Computational notebook: a two-helix minibinder against the flavin reductase RutF

The target is RutF, an FMN reductase (NADH) from Pseudomonadota; the sequence used may be one domain of it. RutF supplies reduced flavin for bacterial pyrimidine breakdown. Both the structures and the binding effects described here were computed, not measured, and only laboratory work could confirm them.

Target sequence: MQLAQCETTSQFSAPVIREDYRDAMARLAAAVNIITTDGPSGRAGFTATAVCSVTDEPPTLLVCLNRSASAHPIVTANGQLCVNTLAGAQRDLSNLFGGKTPMAERFAAAQWSTGVTGSPLLDGATVSFDCRISHSASVGTHDILYCEVLAVYRRDSSDALVYFGRNYHGLSSS

Starting binder, 65 residues: GYTREEAIERLIAQAKRILKRLRKEAEESGTAEAKRLAQDAYELKLEFAKKLGLTEEEFVELINA

The predicted pose of the binder on its target:
Amino acid sequence: MQLAQCETTSQFSAPVIREDYRDAMARLAAAVNIITTDGPSGRAGFTATAVCSVTDEPPTLLVCLNRSASAHPIVTANGQLCVNTLAGAQRDLSNLFGGKTPMAERFAAAQWSTGVTGSPLLDGATVSFDCRISHSASVGTHDILYCEVLAVYRRDSSDALVYFGRNYHGLSSS
Amino acid sequence: GYTREEAIERLIAQAKRILKRLRKEAEESGTAEAKRLAQDAYELKLEFAKKLGLTEEEFVELINA
């Protein structure tokens, strides 16, 4: 790395080790989502916090997904997904979709409807974004999936589930 | 996983259900938004059909069968 700042000395330290990086990222508070897909290659779902708005013209978000995840081949082959942003009462669903439970059992634990893509929409979610995957990029172990939002389903619920400090926190609206 | 033939069968079944619903909603409402959603769903399913080796003509024939 080249120095461009006005500093007395710059020494490159050891690379950020994985444990330190993970500890630091645990302090980046994030909304909790369940990403779902259903299509010709099957049905899958997984818990994710790595979701971010990219632009609103056209409406686009991104989702980061580990290539080793069991959902990855199904999501990418279907080319569509729904981002279901969780309400505060849905932490048990977050844990279920974030663990090793078989897919049929995960989906049986909630009520679902079907979006314009065919992807499952979670009943009780704060909002659902039903998307097509427009393209992707690979970084290390993960793919960044760029998702054009085709439809949005908003709920009356005004609470949210947040992950911070390796714990779940419910935020009620005022 | 699913064979190519199984994926085609699943695609056609899903497309029929979704497009029937969305086209009915577009017809009943008459809104530009409902028509856009039906068209977007059609194009999304066609895109997958082409990945599975179908032409648009073949896809249209199958979903209207």
């Amino acid at each position: 790395m080249q120095l461009a700042q006005c500093e007395t000395t710059s020494q490159f330290s050891a690379p950020v080790i994985r444990e330190d990086y993970r500890d630091a990222m645990a302090r980046l508070a994030a909304a909790v989502n369940i990403i779902t897909t259903d299509g010709p290659s099957g049905r899958a779902g997984f818990t994710a916090t790595a979701v971010c708005s990219v632009t609103d013209e056209p409406p686009t978000l991104l989702v980061c997904l580990n290539r080793s995840a069991s959902a990855h081949p199904i999501v990418t082959a279907n080319g569509q997904l729904c981002v279901n942003t969780l309400a505060g009462a849905q932490r048990d669903l977050s844990n279920l979709f974030g663990g090793k439970t078989p897919m049929a059992e995960r989906f049986a634990a909630a009520q679902w409807s079907t979006g314009v893509t065919g992807s499952p929409l979670l009943d009780g979610a704060t909002v659902s974004f039903d998307c097509r995957i427009s393209h992707s990029a690979s970084v290390g172990t993960h793919d960044i999936l760029y998702c054009e939002v085709l439809a949005v389903y908003r709920r009356d619920s005004s609470d949210a589930l947040v992950y911070f400090g390796r714990n779940y926190h419910g935020l009620s609206s005022s | 996983g699913y064979t190519r033939e199984e994926a085609i069968e699943r695609l056609i079944a899903q497309a029929k259900r979704i497009l029937k619903r969305l086209r009915k909603e577009a017809e009943e409402s008459g809104t530009a938004e409902a028509k856009r959603l039906a068209q977007d769903a059609y194009e999304l399913k066609l895109e997958f059909a082409k990945k599975l080796g179908l032409t648009e003509e073949e896809f249209v024939e199958l979903i209207n069968a």

The site on the target combined a loop, G39 to G42, with flanking strand residues D38 and R43; a short helical stretch, T76 to N78, followed by G79 and Q80; the segment G115 to G118; and two outlying strand residues, R132 and L150. Much of this surface was glycine and exposed backbone, with few large side chains.

The binder met it with a short N-terminal loop and two helices. In the loop, Y2 rested on target S41. In helix 1, R10 and L11 contacted P40, with R10 also hydrogen-bonding to its backbone; Q14 hydrogen-bonded to the backbone of D38, and R21 to that of T114 and G115. I18 lay on G118 and L22 on V116. In helix 2, L37 covered V116, L44 covered T117, R36 hydrogen-bonded to the backbone of L150, and K45 hydrogen-bonded to Q80 and the backbone of T117. E47 paired with R132 in a salt bridge, and F48 sat against P40, A77 and N78. This design was the first reference.

1. The first candidate carried the mutations T3S, A7K and R21K, and together they are expected to enhance affinity. S3, like T3, had no lasting contact with the target. K7, in helix 1, lay against P40 and S41, where A7 had only grazed P40. K21 gave up the hydrogen bonds R21 had made to the backbone of T114 and G115, keeping a light touch on T114. R10 gained a hydrogen bond to the backbone of G39. The longer side chain at position 7 may have helped, but the three changes were not separated. All three were carried into the new reference.

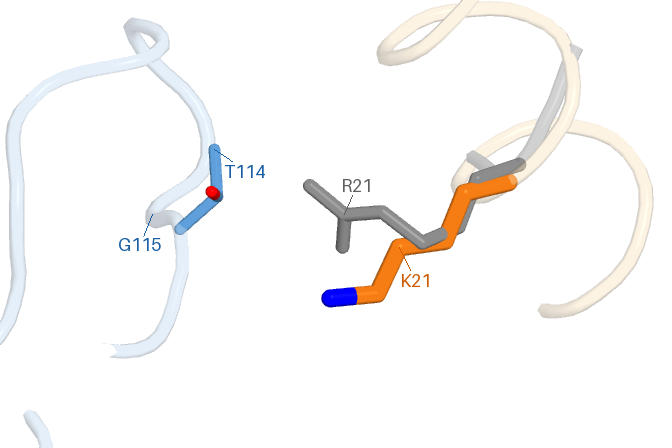
Close-up of R21K, with the old side chain in gray, the new one in orange and target residues T114 and G115 in blue. Dashes in these pictures mark polar contacts in a single prediction; the text counts only contacts that most of the models share.

2. The next candidate combined L37Y, A41N and L44V, all in helix 2, and is expected to be a much weaker binder. Y37 still covered V116 and reached A151, and N41 hydrogen-bonded to the backbone of V116, which A41 had only brushed. V44, however, lost L44's packing on T117 and met Q80 and L150 only lightly. K45 lost its hydrogen bond to Q80, while Q14 switched its hydrogen bond from the backbone of D38 to that of G39. The smaller side chain at 44 may have left T117 poorly covered, though the blame cannot be assigned within the trio. The reference stayed as it was.

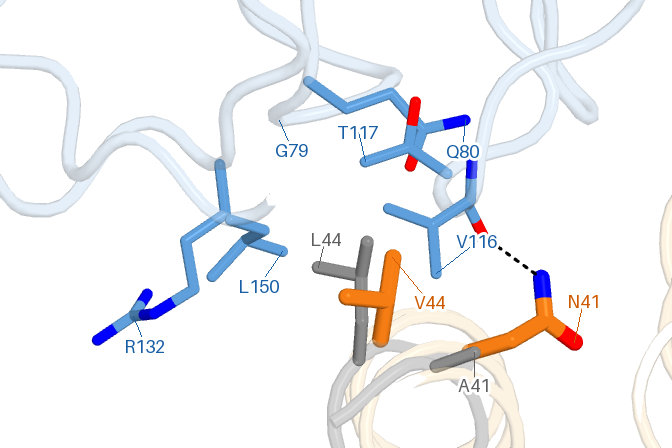
Close-up of L44V and A41N, with target residues G79, Q80, V116, T117, R132 and L150.

3. D40S, in helix 2, is computed to be neutral. D40 had rested against L150 of the target, and S40 made no lasting contact there. An acidic side chain beside a greasy leucine probably contributed little, which would explain why its loss went almost unnoticed. The reference kept D40.

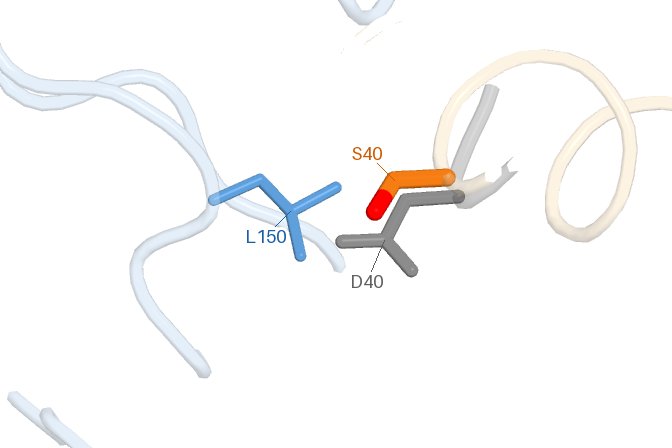
Close-up of D40S, with target residue L150.

4. A41Y placed a large aromatic ring in helix 2 where the reference had a small alanine just grazing V116. It is computed to be highly unfavorable. The model settled on no dependable placement for this candidate, so its contacts could not be compared. The likeliest reading is that the ring was too bulky for a spot so close to the target. A41 was retained.

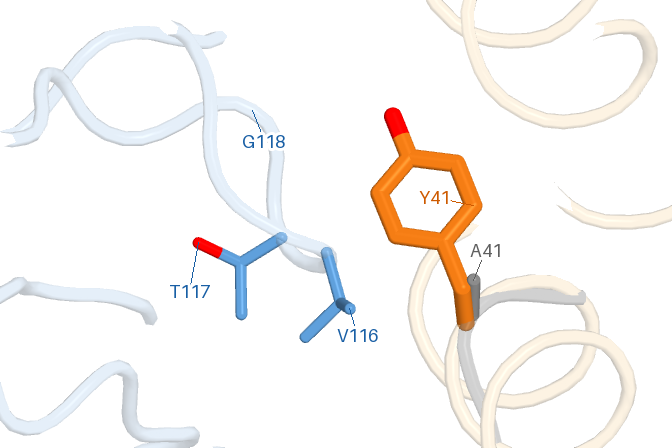
Close-up of A41Y, the variant laid onto the earlier design's pose, with target residues V116, T117 and G118.

5. I18P, in the middle of helix 1, is expected to reduce affinity. I18 had packed against G118, and P18 held no steady contact with the target. Nearby, Q14 exchanged its hydrogen bond to the backbone of D38 for one to the backbone of G39. Proline is a poor fit inside a helix and offers less greasy surface than isoleucine, so either effect could have contributed. The reference kept I18.

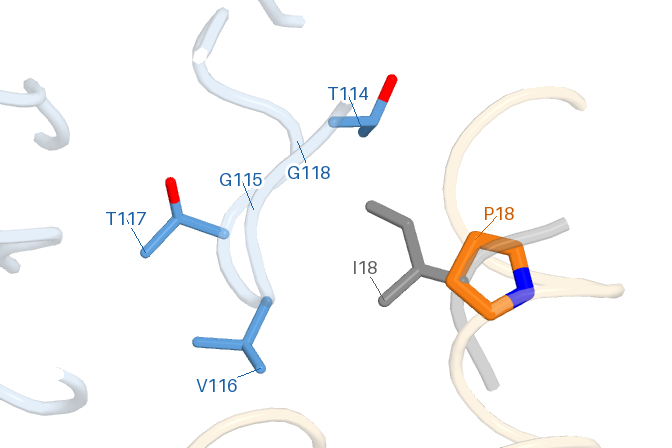
Close-up of I18P, with target residues T114, G115, V116, T117 and G118.

6. With Y2Q, in the N-terminal loop, computed binding went down sharply. Y2 had lain on S41; Q2 only skimmed P40, S41 and G42. I18 picked up packing on T114, which evidently did not compensate. Glutamine lacks tyrosine's broad aromatic face, and that face probably suited this small-residue loop. Y2 stayed in the reference.

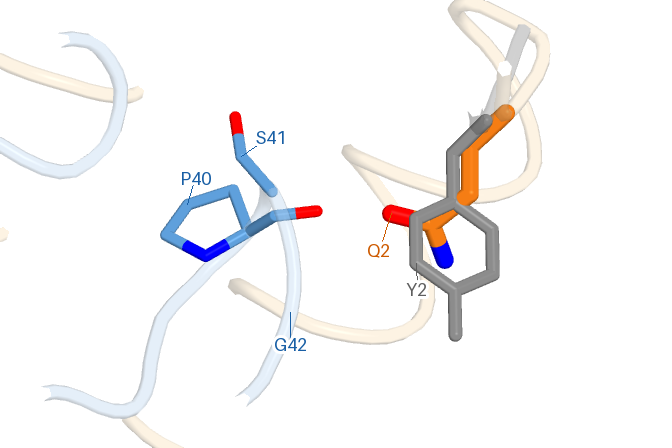
Close-up of Y2Q, with target residues P40, S41 and G42.

7. R10H, in the first half of helix 1, is a far poorer predicted binder. In the reference, R10 formed a salt bridge with D38, hydrogen-bonded to the backbone of G39 and P40, and packed on P40. H10 kept the P40 contacts but lost both the salt bridge and the G39 bond. F48 also lost its contact with A77, while I18 and K21 each gained a contact at T114. Histidine is shorter than arginine and less reliably charged, a plausible handicap opposite an aspartate. The mutation was not carried forward.

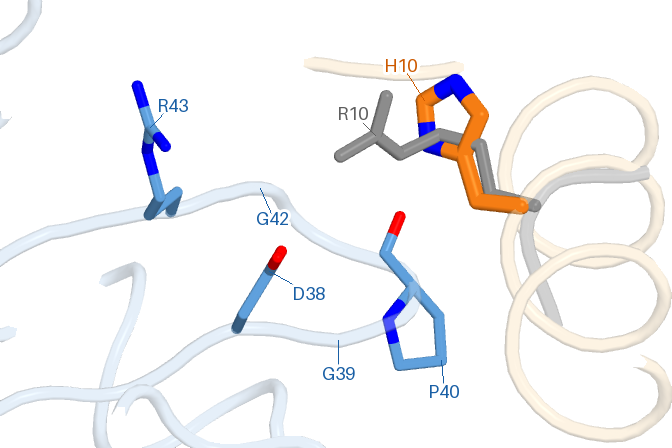
Close-up of R10H, with target residues D38, G39, P40, G42 and R43.

8. K45L, in helix 2, is computed to be strongly unfavorable. K45 had hydrogen-bonded to both Q80 and the backbone of T117. No trustworthy placement emerged for L45, so its new surroundings are unknown. Leucine cannot form side-chain hydrogen bonds, however, and losing that pair is a reasonable explanation. The reference kept K45.

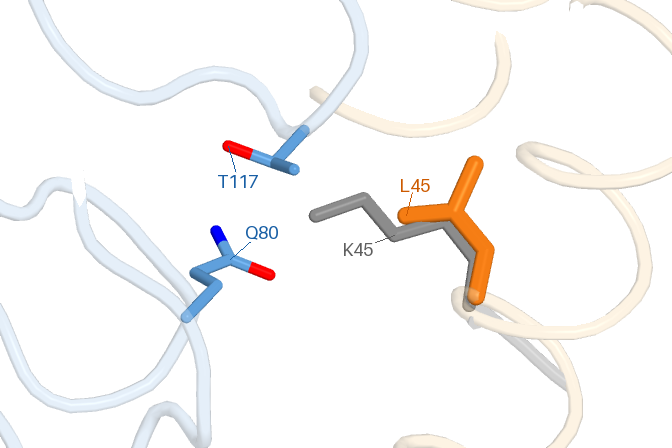
Close-up of K45L, the variant laid onto the earlier design's pose, with target residues Q80 and T117.

9. I18Q, L22W and L44Q were tried together, and the result is expected to be a much weaker binder. Q18 moved from G118 to T117, W22 covered both V116 and L150, and Q44 left T117 to hydrogen-bond to the backbone of G79 and rest on R132. Q14 gained a hydrogen bond to Q80 and R36 a salt bridge with E148, but E47 lost its salt bridge with R132. New polar contacts did not rescue the design; exchanging two greasy side chains for glutamine may have cost more than it gained, although the mutations were not separated. The reference was unchanged.

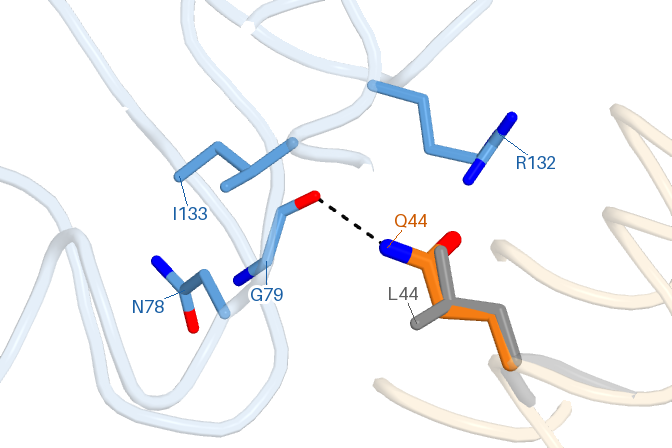
Close-up of L44Q, the old binder laid onto the new pose, with target residues N78, G79, R132 and I133.

10. Q14R, I18M and L37P formed the next candidate, for which computed binding dropped steeply. In the reference, Q14 hydrogen-bonded to the backbone of D38, I18 packed on G118 and L37 on V116. The new complex had no reliable placement, so the fate of those contacts is unknown. Proline within helix 2 is an obvious suspect, but the trio cannot be untangled. None of the three was kept.

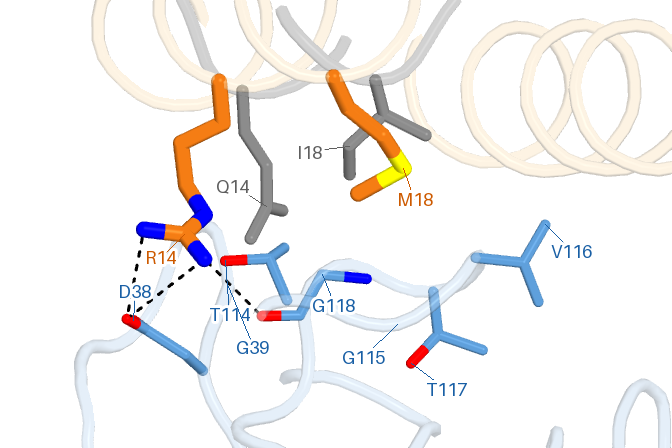
Close-up of I18M and Q14R, with target residues D38, G39, T114, G115, V116, T117 and G118.

11. F48Q, toward the end of helix 2, is a better predicted binder. F48 had packed on P40, A77 and N78. Q48 kept the P40 contact and added hydrogen bonds to Q80 and to the backbone of N78. A polar side chain probably suits this polar edge better than an aromatic ring. The mutation was carried forward, and the reference now held Q48 along with S3, K7 and K21.

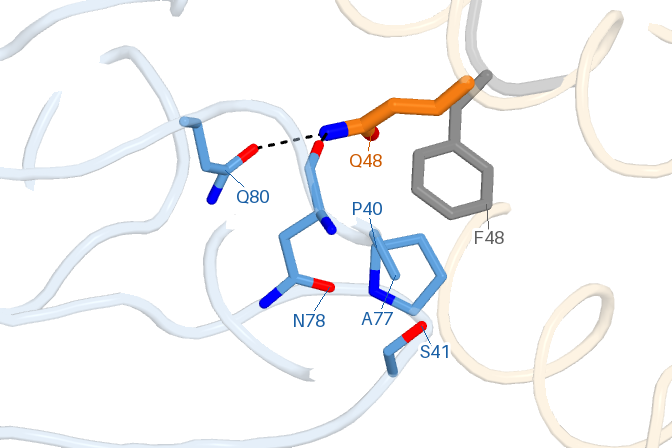
Close-up of F48Q, with target residues P40, S41, A77, N78 and Q80.

12. Y2L, K7R and L44I together are expected to reduce affinity. In the updated reference Y2 touched both S41 and G42; L2 kept only S41. R7 held P40 but not S41, and I44 shifted from T117 to R132. Elsewhere, R10 lost its hydrogen bond to the backbone of P40 and L37 its packing on V116, while Q14 gained a hydrogen bond to the backbone of G118. Contact thinned at several points at once, so no single mutation can be held responsible. The reference stood.

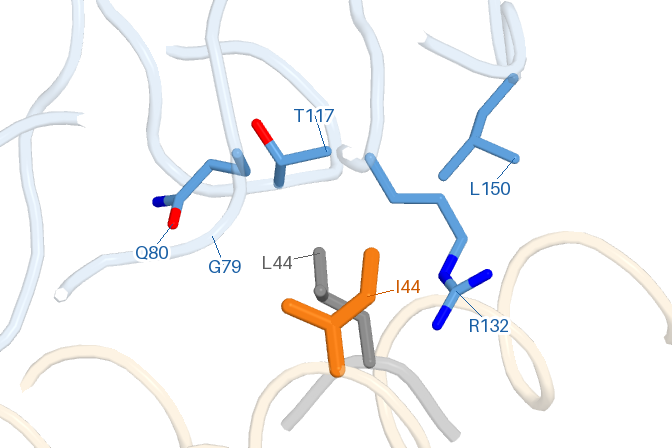
Close-up of L44I, with target residues G79, Q80, T117, R132 and L150.

13. The candidate with I18W, L37V and Q48R is a far poorer predicted binder. The reference had I18 and L37 on V116, and Q48 on P40 with its hydrogen bonds to Q80 and the backbone of N78. The model gave no dependable arrangement for the replacements. Tryptophan may have been too large for position 18, but the contacts cannot test that. All three mutations were dropped.

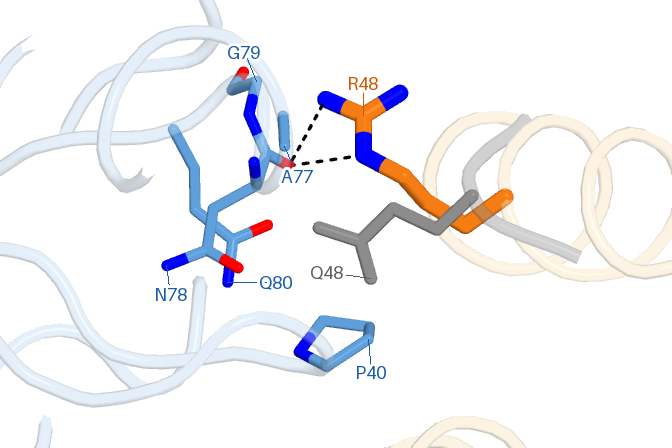
Close-up of Q48R, with target residues P40, A77, N78, G79 and Q80.

14. Q48E changed little in size but much in charge, and it is computed to be highly unfavorable. Both of Q48's hydrogen bonds disappeared, leaving E48 with only light touches on P40, N78 and Q80. Y2 lost G42, K7 lost S41 and L37 lost V116, against smaller gains by I18, K21 and K45. The negative charge is the likely culprit, since the two side chains are otherwise nearly the same shape. Q48 was retained.

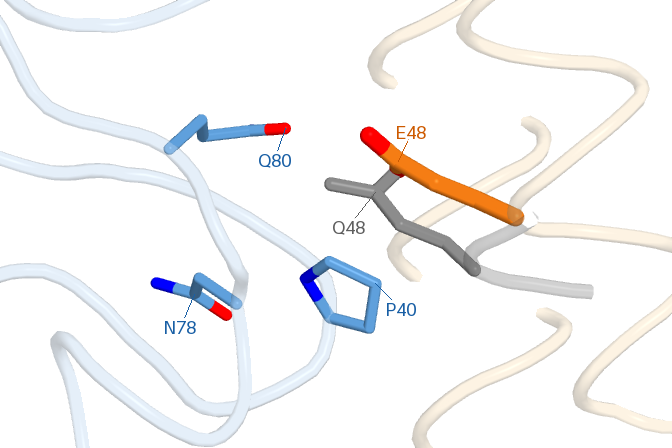
Close-up of Q48E, with target residues P40, N78 and Q80.

15. R10M, L44H and K45H were combined, and affinity is expected to fall heavily. The reference residues had supplied the salt bridge with D38 and backbone hydrogen bonds at G39 and P40 (R10), packing on T117 (L44), and hydrogen bonds to Q80 and the backbone of T117 (K45). No firm placement was found for the new side chains. Methionine has no charge to offer D38, which may explain part of the loss. The reference did not change.

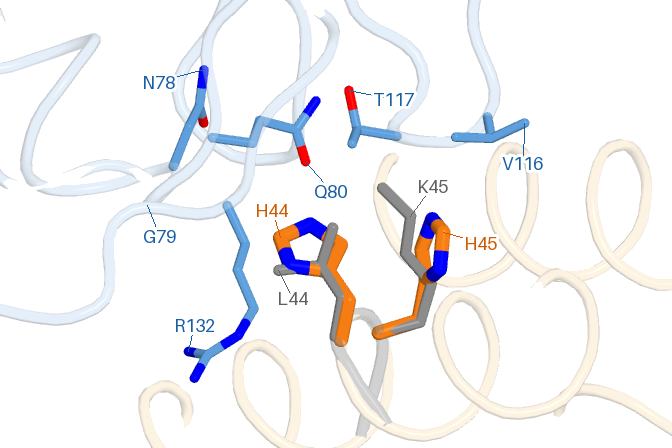
Close-up of L44H and K45H, the variant laid onto the earlier design's pose, with target residues N78, G79, Q80, V116, T117 and R132.

16. K45Q, a polar replacement at the same helix 2 position, is expected to be a much weaker binder. Q45 merely brushed T117 and made neither of K45's hydrogen bonds. K7 lost S41, Q14 its hydrogen bond to the backbone of D38, and D40 its contact with L150; I18 gained packing on G118. Glutamine is shorter than lysine and uncharged, so it probably could not replace lysine's reach. K45 remained.

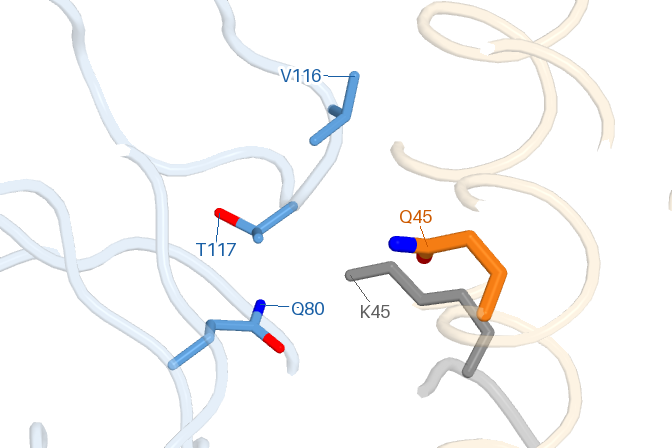
Close-up of K45Q, with target residues Q80, V116 and T117.

17. K51M, at the far end of helix 2, left predicted affinity essentially unchanged. K51 had made only faint contact with T76 and A77, and M51 had no lasting contact at all. With so little at stake on either side, a flat result is unsurprising. The reference kept K51.

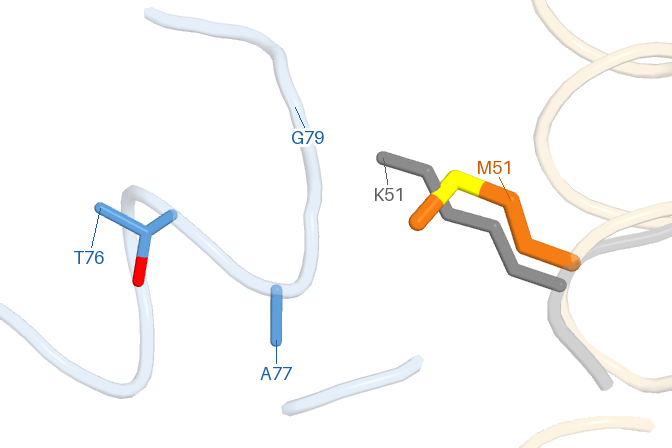
Close-up of K51M, with target residues T76, A77 and G79.

18. Q14L, I18L and L37N made up the last candidate, and together they are computed to be unfavorable. L14 packed on G39 but lost Q14's hydrogen bond to the backbone of D38 and its contact with G118. L18 moved from V116 to G118, while N37 stayed on V116. K21 gained a hydrogen bond to the backbone of T114, but Y2 lost G42, K7 lost S41 and D40 lost L150. Losing the polar group at 14 may have mattered, though the trio was never split. The reference was left standing.

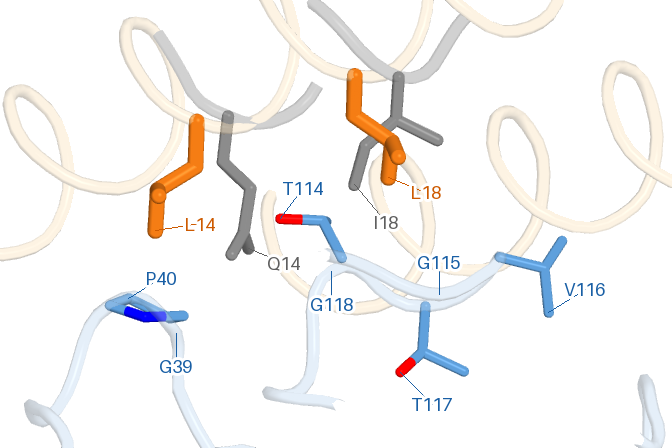
Close-up of Q14L and I18L, with target residues G39, P40, T114, G115, V116, T117 and G118.

The best design was therefore the reference set by candidate 11: the starting binder with T3S, A7K, R21K and F48Q. It is expected to be a far stronger binder than the start.

Final binder: GYSREEKIERLIAQAKRILKKLRKEAEESGTAEAKRLAQDAYELKLEQAKKLGLTEEEFVELINA

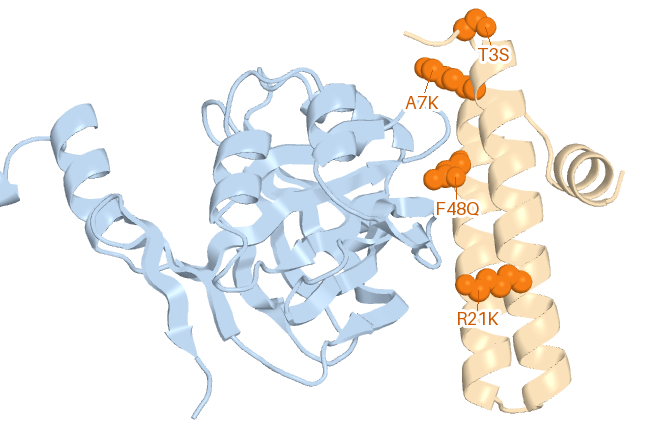
The whole final complex, target in pale blue and binder in pale orange, with the side chains that differ from the start shown as orange spheres.

What this target wants, as far as the predictions go, is a binder that combines polar reach with modest greasy packing. The clearest lessons come from single mutations. Position 10 favors arginine, which pairs with D38 and hydrogen-bonds to the loop backbone. Position 45 favors lysine, since neither a greasy nor a shorter polar replacement held up. Position 48 favors a neutral polar glutamine over phenylalanine, and a negative charge there should be avoided. Position 2 favors tyrosine over glutamine against the S41 loop, and position 41 should not take a bulky aromatic.

Position 18 favors isoleucine over proline; its other replacements also fared worse, but only in company. The same caution covers leucine at 37 and 44, which serve V116 and T117, and glutamine at 14: every combination that altered them was predicted to be poorer, yet none was tested alone. Lysine at 7 arrived in a favorable trio, so its own share is unknown. Positions 40 and 51 appear tolerant of the one change tried at each. The predictions therefore favor protecting the hydrogen bonds around D38 to P40 and N78 to Q80, keeping mid-sized greasy side chains over V116 and T117, and avoiding proline within the helices.